# Mutating a Nanobody Against a Cyanobacterial Protein

The target is a surface-adhesin protein E-like domain-containing protein from Cyanophyceae.

Target sequence: MRLRRLILASITTFFTTLPAAADQWVFVARDHNDIDYYVDPEFVERRHNTVWFWQMSVFPEPDEQGLLARKTYSAMICPLRAWRPVAIARFNVQGELITRTQLSNDEPLQFFTSGSVGEAIWKLVCQTEDFS

Starting nanobody, numbered sequentially along the chain: QVKLEESGGGLVQAGRSLRLSCAASEHLSSFDIVGWFRQAPGKERESVAVIQVFGGITSYADSVKGRFTISRDNAKKTLYLQMNSLKPEDTAVYYCAAFSYSDGDYKSWGQGTQVTVSS

Every structure and every effect on binding here comes from a computer model's assessment of the interface, not from measurement.

## I57R and G104D

Problem: What happens when the starting binder takes I57R in CDR2 and G104D in CDR3?

Solution: The pair is predicted to be deleterious, so the starting design stays. Neither version is placed reliably on the target, leaving no contacts to explain the difference.

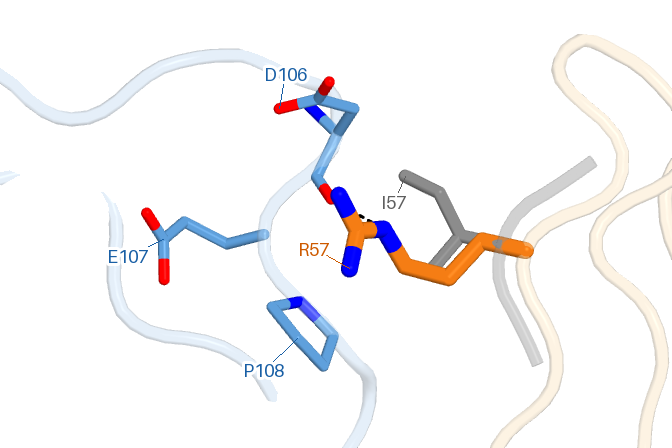
I57R, with the old side chain gray, the new one orange, and target Asp106, Glu107 and Pro108 blue. Each close-up shows one of several predicted models, with close polar atoms joined by dashes; the text goes by what most predictions agree on, which may be fewer bonds.

## F54D and D105E

Problem: How does the starting binder respond to F54D in CDR2 and D105E in CDR3?

Solution: The modelled interface improves, and both mutations carry forward. A defined binding arrangement emerges, with binder Asp54 grazing target Asp106 and binder Glu105 grazing target Asn49. Glutamate's extra reach may help, but such faint contacts explain little, and neither mutation can be credited alone.

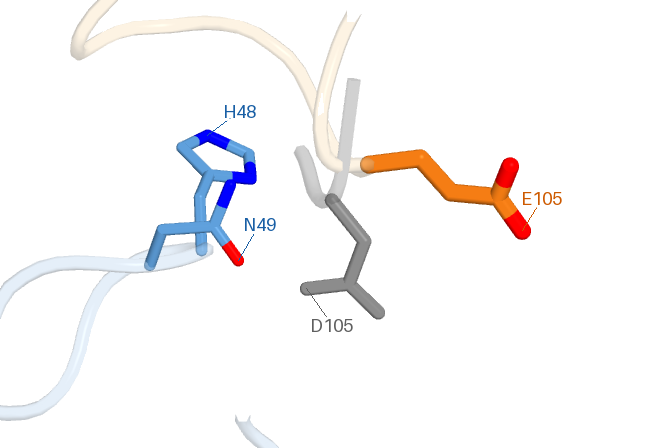
D105E with target His48 and Asn49.

## S59E

Problem: What does S59E, in CDR2, do to the best design so far?

Solution: It is predicted to weaken binding greatly and is dropped. Binder Ser59 hydrogen-bonds to the backbone of target Leu109 and rests against Leu109 and Phe111. With glutamate, the binder's placement becomes uncertain, suggesting that a long, charged side chain fits this hydrophobic spot poorly.

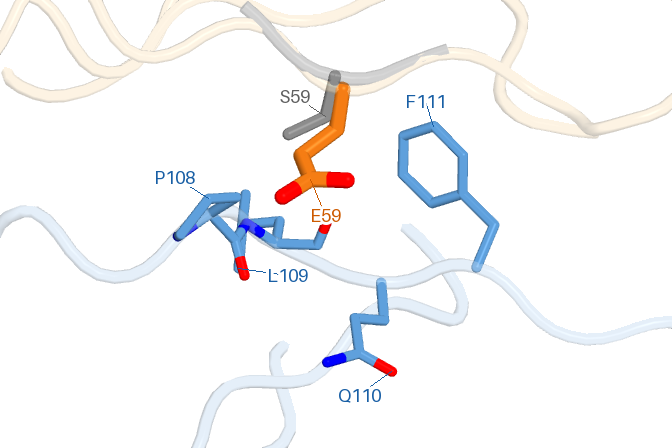
S59E with target Pro108, Leu109 and Phe111.

## I33V and Q52W

Problem: How does a candidate with I33V in CDR1 and Q52W in CDR2 fare?

Solution: It is a far poorer predicted binder and is set aside. Binder Ile33 lies against target Leu80, while binder Gln52 hydrogen-bonds to the backbone of target Glu107 and Leu109. The candidate has no dependable placement. Valine shortens a hydrophobic side chain and tryptophan removes an amide, so either could be responsible.

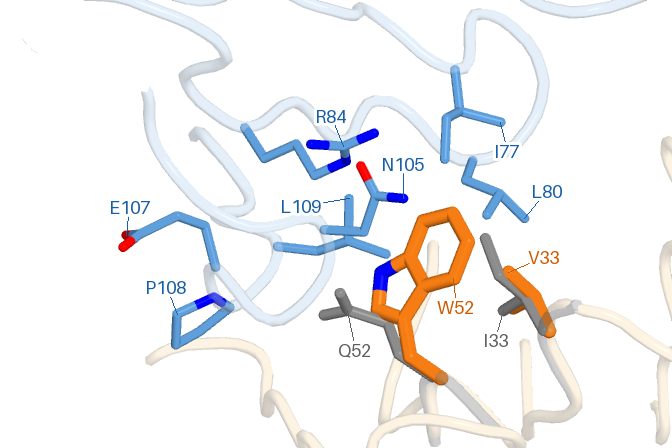
Q52W and I33V with target Leu80, Glu107, Pro108 and Leu109.

## S102N

Problem: What is the effect of S102N in CDR3?

Solution: It is predicted to be neutral, and Ser102 stays. Both serine and asparagine hydrogen-bond to target His48 through the binder's backbone, which probably makes the choice between these side chains unimportant.

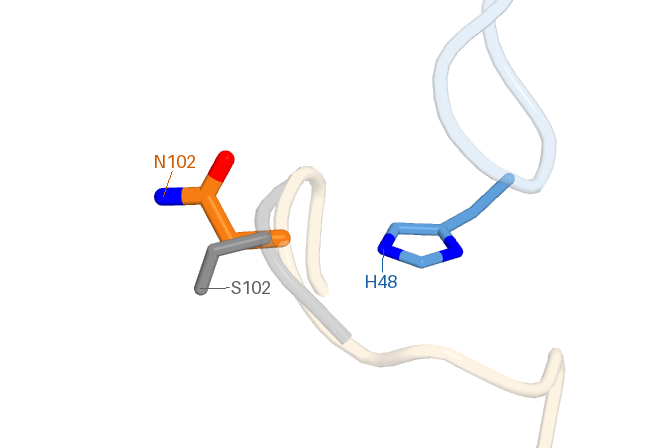
S102N with target His48.

## F99D and Y106E

Problem: What follows when F99D and Y106E replace two CDR3 aromatics with acids?

Solution: The modelled interface deteriorates sharply, and neither is kept. Binder Phe99 sits against target Leu80, and binder Tyr106 brushes target Asn49, whereas the candidate's contacts are uncertain. A carboxylate is a poor partner for leucine, though the two effects cannot be separated.

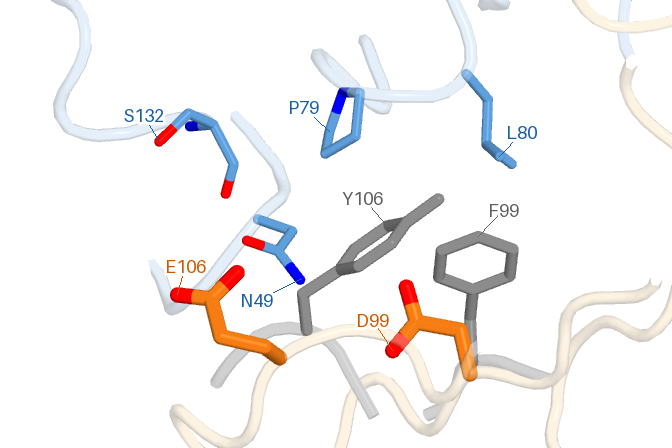
F99D and Y106E with target Asn49, Pro79 and Leu80.

## Q52W

Problem: What does the CDR2 mutation Q52W do alone?

Solution: It is predicted to be strongly deleterious and is discarded. Even without I33V, the binder no longer docks convincingly. Binder Gln52 fits against target Pro108 and Leu109 while bonding to that loop's backbone. Its amide can both donate and accept hydrogen bonds, a role the bulky indole probably cannot fill.

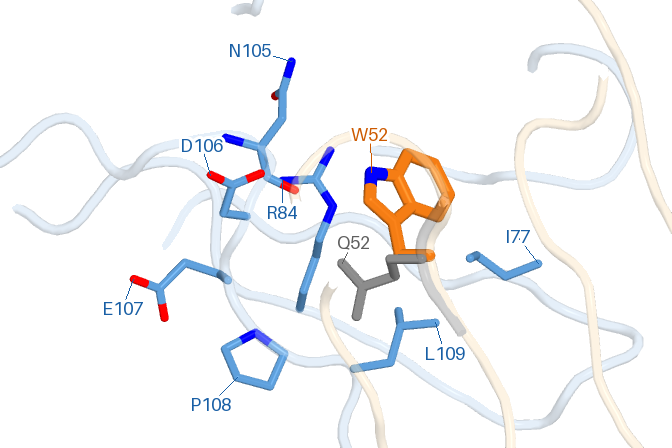
Q52W with target Glu107, Pro108 and Leu109.

## S59G and Y106L

Problem: How do S59G in CDR2 and Y106L in CDR3 affect the design?

Solution: The candidate is predicted to bind more weakly and is not adopted. Glycine lacks the hydroxyl that binder Ser59 offers the backbone of target Leu109, while leucine replaces a tyrosine that only skims target Asn49. The missing hydroxyl is a plausible cause, but the mutations come together and the new geometry is unresolved.

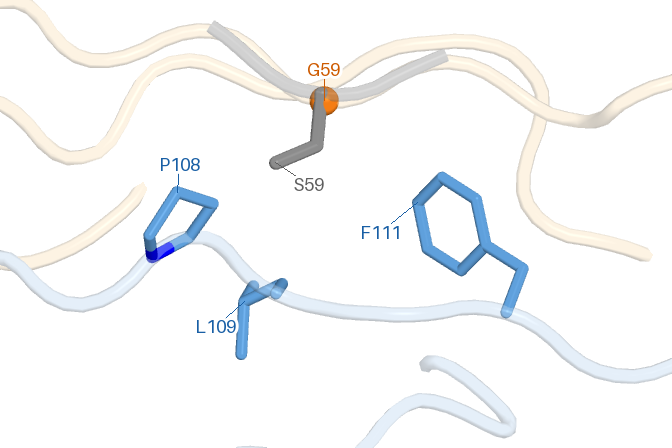
S59G with target Pro108, Leu109 and Phe111.

## I57M and E105Y

Problem: What comes of pairing I57M in CDR2 with E105Y in CDR3?

Solution: The pair is predicted to weaken binding substantially and is dropped. Binder Ile57 leans on target Asp106 and Pro108, and binder Glu105 just reaches target Asn49. The candidate finds no clear orientation, perhaps because flexible methionine packs less snugly or tyrosine crowds the Asn49 loop.

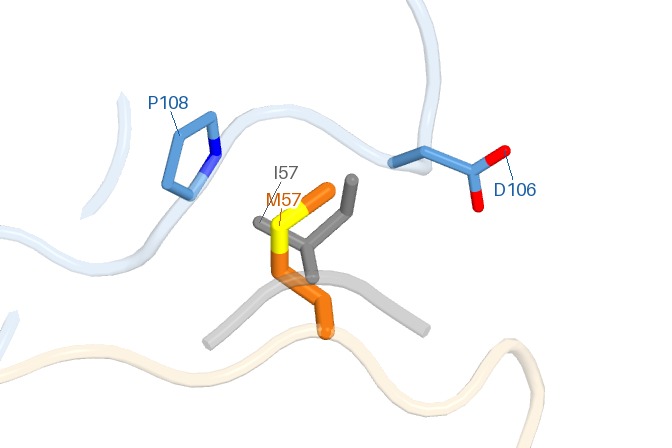
I57M with target Asp106 and Pro108.

## F99P and Y106E

Problem: How does the design respond to F99P and Y106E in CDR3?

Solution: The result is a much poorer predicted binder, and neither mutation stays. The rings that meet target Leu80 and, lightly, Asn49 are gone, and no trustworthy arrangement remains. Proline may also distort the binder's backbone. Both candidates lacking Phe99 carry Y106E, so Phe99's own importance is an inference.

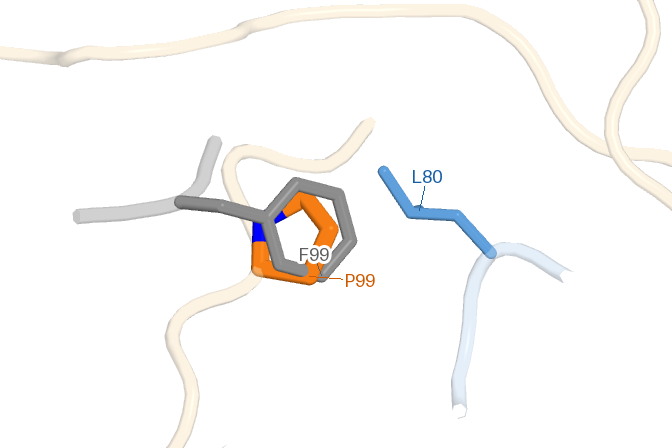
F99P with target Leu80.

## V50Q

Problem: What does V50Q, in CDR2, do to the interface?

Solution: The modelled interface deteriorates severely, so valine remains. Binder Val50 presses against target Phe111, and glutamine leaves the docking in doubt. A longer, polar side chain probably suits this aromatic surface less well than a compact hydrocarbon.

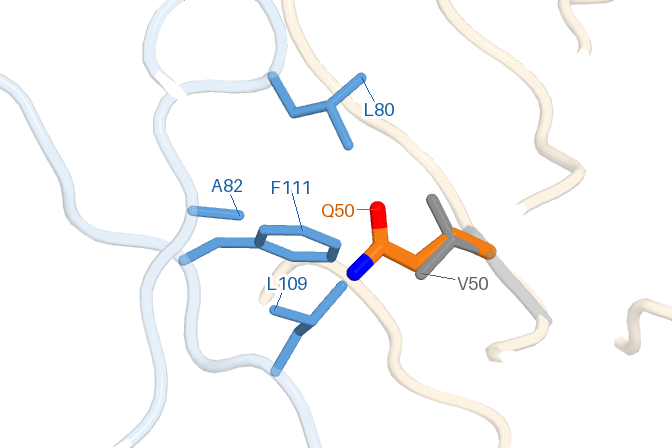
V50Q with target Leu80, Leu109 and Phe111.

## D54F and Y106R

Problem: What happens when D54F restores the original CDR2 residue alongside Y106R in CDR3?

Solution: The combination is predicted to be deleterious and is set aside. Binder Asp54 and Tyr106 make only glancing contacts, with target Asp106 and Asn49 respectively, yet the candidate cannot be positioned reliably. These contacts do not explain the loss.

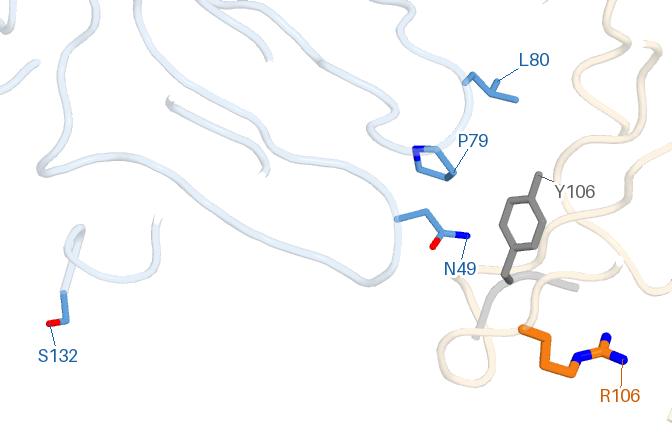
Y106R with target Asn49, Pro79 and Leu80.

## I57K and S59M

Problem: How does a candidate with I57K and S59M, both in CDR2, compare?

Solution: It is predicted to bind far more weakly and is discarded. Binder Ile57 and Ser59 together touch target Asp106, Pro108, Leu109 and Phe111, while the candidate has no settled binding mode. Lysine replaces branched packing with a flexible charge, and methionine cannot reproduce serine's hydrogen bond. Either may disturb the fit.

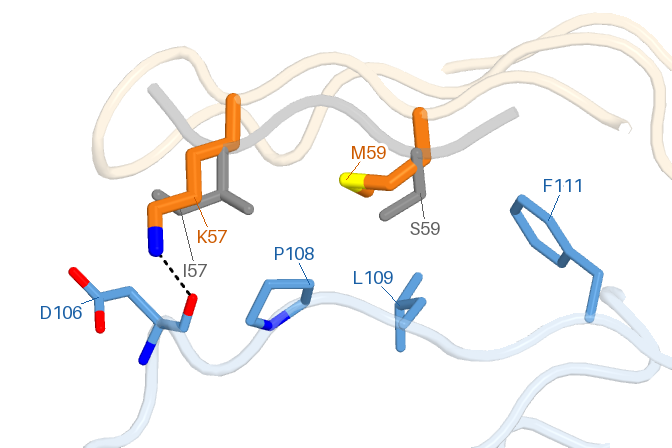
S59M and I57K with target Asp106, Pro108, Leu109 and Phe111.

## Q52N and G104R

Problem: What results from Q52N in CDR2 with G104R in CDR3?

Solution: The pair is predicted to be highly deleterious, and neither is retained. Binder Gln52 bonds to the backbone of target Glu107 and Leu109, and the backbone of binder Gly104 bonds to target His48. The new contacts are uncertain. Asparagine may fall short of its partners, or arginine may crowd the histidine.

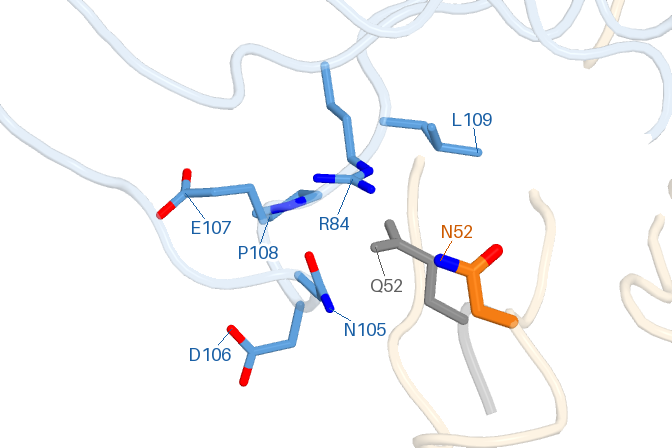
Q52N with target Glu107, Pro108 and Leu109.

## K107L

Problem: What does K107L, in CDR3, do to the best design so far?

Solution: It is predicted to strengthen binding greatly and joins F54D and D105E. Binder Lys107 has no consistent target contact, whereas leucine settles against target Pro79, probably extending the hydrophobic patch around target Leu80.

Elsewhere, binder Glu105 now packs against target Asn49 and hydrogen-bonds to its backbone. Target Arg81 loses a salt bridge with binder Glu44 but gains a hydrogen bond to the backbone of binder Arg45. These adjustments may contribute to the net gain.

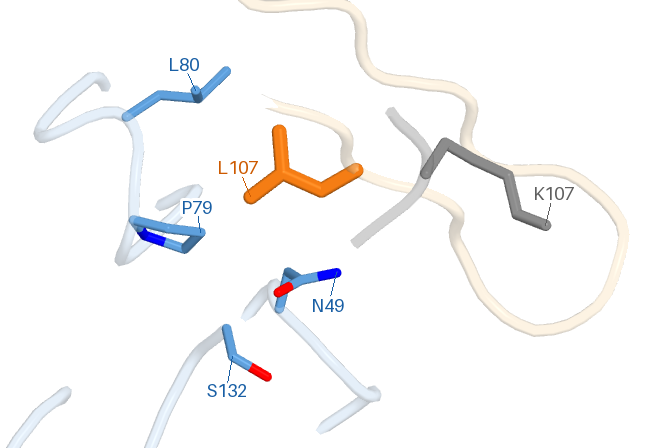
K107L with target Asn49, Pro79 and Leu80.

## Q52L and I57F

Problem: How do the CDR2 mutations Q52L and I57F fare?

Solution: The modelled interface deteriorates greatly, and both are dropped. Leucine cannot make binder Gln52's hydrogen bonds to target Glu107 and Leu109, and phenylalanine may be too large where binder Ile57 meets target Asp106 and Pro108. The candidate's placement is unreliable, as with every candidate that replaces Gln52.

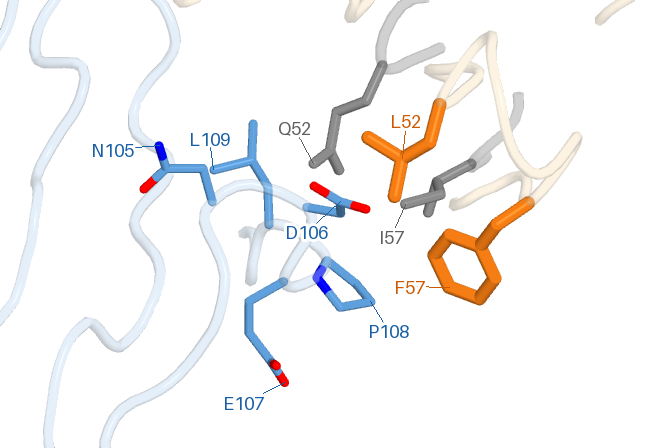
Q52L and I57F with target Asp106, Glu107, Pro108 and Leu109.

## Y101R

Problem: What is the effect of Y101R in CDR3?

Solution: It is predicted to weaken binding, so tyrosine stays. Binder Tyr101 rests on target Ile77. Arginine instead hydrogen-bonds to the backbone of target Asn105 and Glu107, but lies near the like charge of target Arg84.

The binder also shifts. It gains contacts with target Phe111, His48 and Asn49, but its Ser47 and Gln52 lose hydrogen bonds to target Leu80 and Glu107 respectively, and its Ile57 leaves target Asp106. Repulsion and these losses seem to outweigh the new contacts.

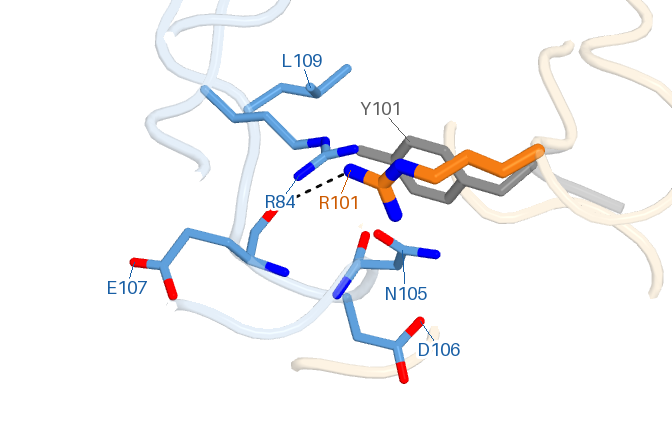
Y101R with target Arg84, Asn105 and Glu107.

## S30D and G104D

Problem: What happens with S30D in CDR1 and G104D in CDR3?

Solution: The candidate is predicted to bind more tightly, and both mutations are kept. Binder Gly104 only brushes target His48 at this stage, whereas aspartate lies against it and forms a hydrogen bond. The backbone of binder Glu105 also gains a bond to target Asn49.

Binder position 30 has no lasting contact before or after, making G104D the likelier contributor. However, it is never tested alone, and with I57R in the starting design it gives a poorer predicted binder.

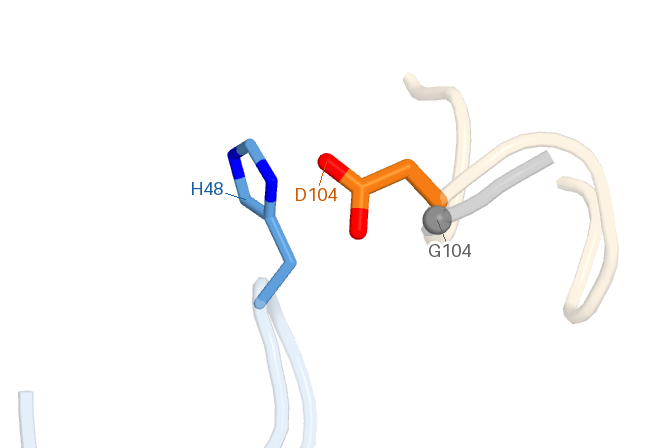
G104D with target His48.

## The design with S30D, F54D, G104D, D105E and K107L

The best design overall is a far better predicted binder than the start, with a confidently modelled interface.

Final sequence: QVKLEESGGGLVQAGRSLRLSCAASEHLSDFDIVGWFRQAPGKERESVAVIQVDGGITSYADSVKGRFTISRDNAKKTLYLQMNSLKPEDTAVYYCAAFSYSDDEYLSWGQGTQVTVSS

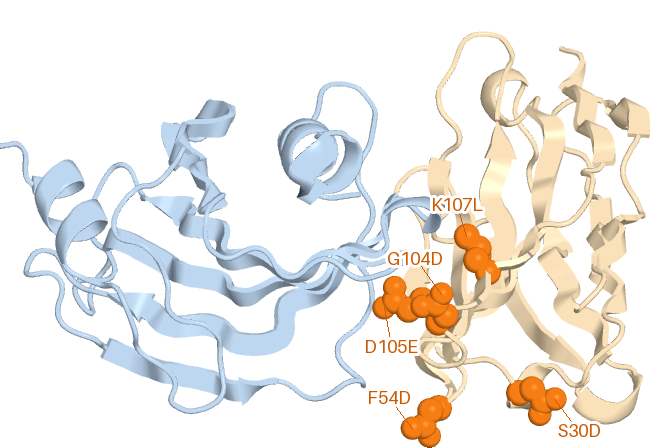
The whole final complex, with the target pale blue, the binder pale orange and side chains that differ from the start as orange spheres.

## What this target wants from a binder

Along the target loop from Asp106 to Phe111, the predictions favor backbone hydrogen bonds surrounded by aliphatic packing. Binder Gln52 and Ser59 supply the bonds, while its Ile33, Val50 and Ile57 supply hydrophobic contact.

At target Ile77, Pro79 and Leu80, they favor hydrophobic partners: binder Phe99, framework Phe37 and Trp109, and Leu107, the only gain traced to a single mutation. Binder Arg45 and Ser47 add hydrogen bonds alongside.

From target Arg47 to Thr50, they favor acidic hydrogen-bond acceptors. Binder Asp104 engages target His48, and binder Glu105 bonds to the backbone of target His48, Asn49 and Thr50.

The predictions argue against replacing binder Gln52, enlarging its Ser59, putting a long polar residue at its position 50, or bringing positive charge near target Arg84. Paired mutations also suggest, less firmly, keeping binder Ile57, Phe99 and Tyr106.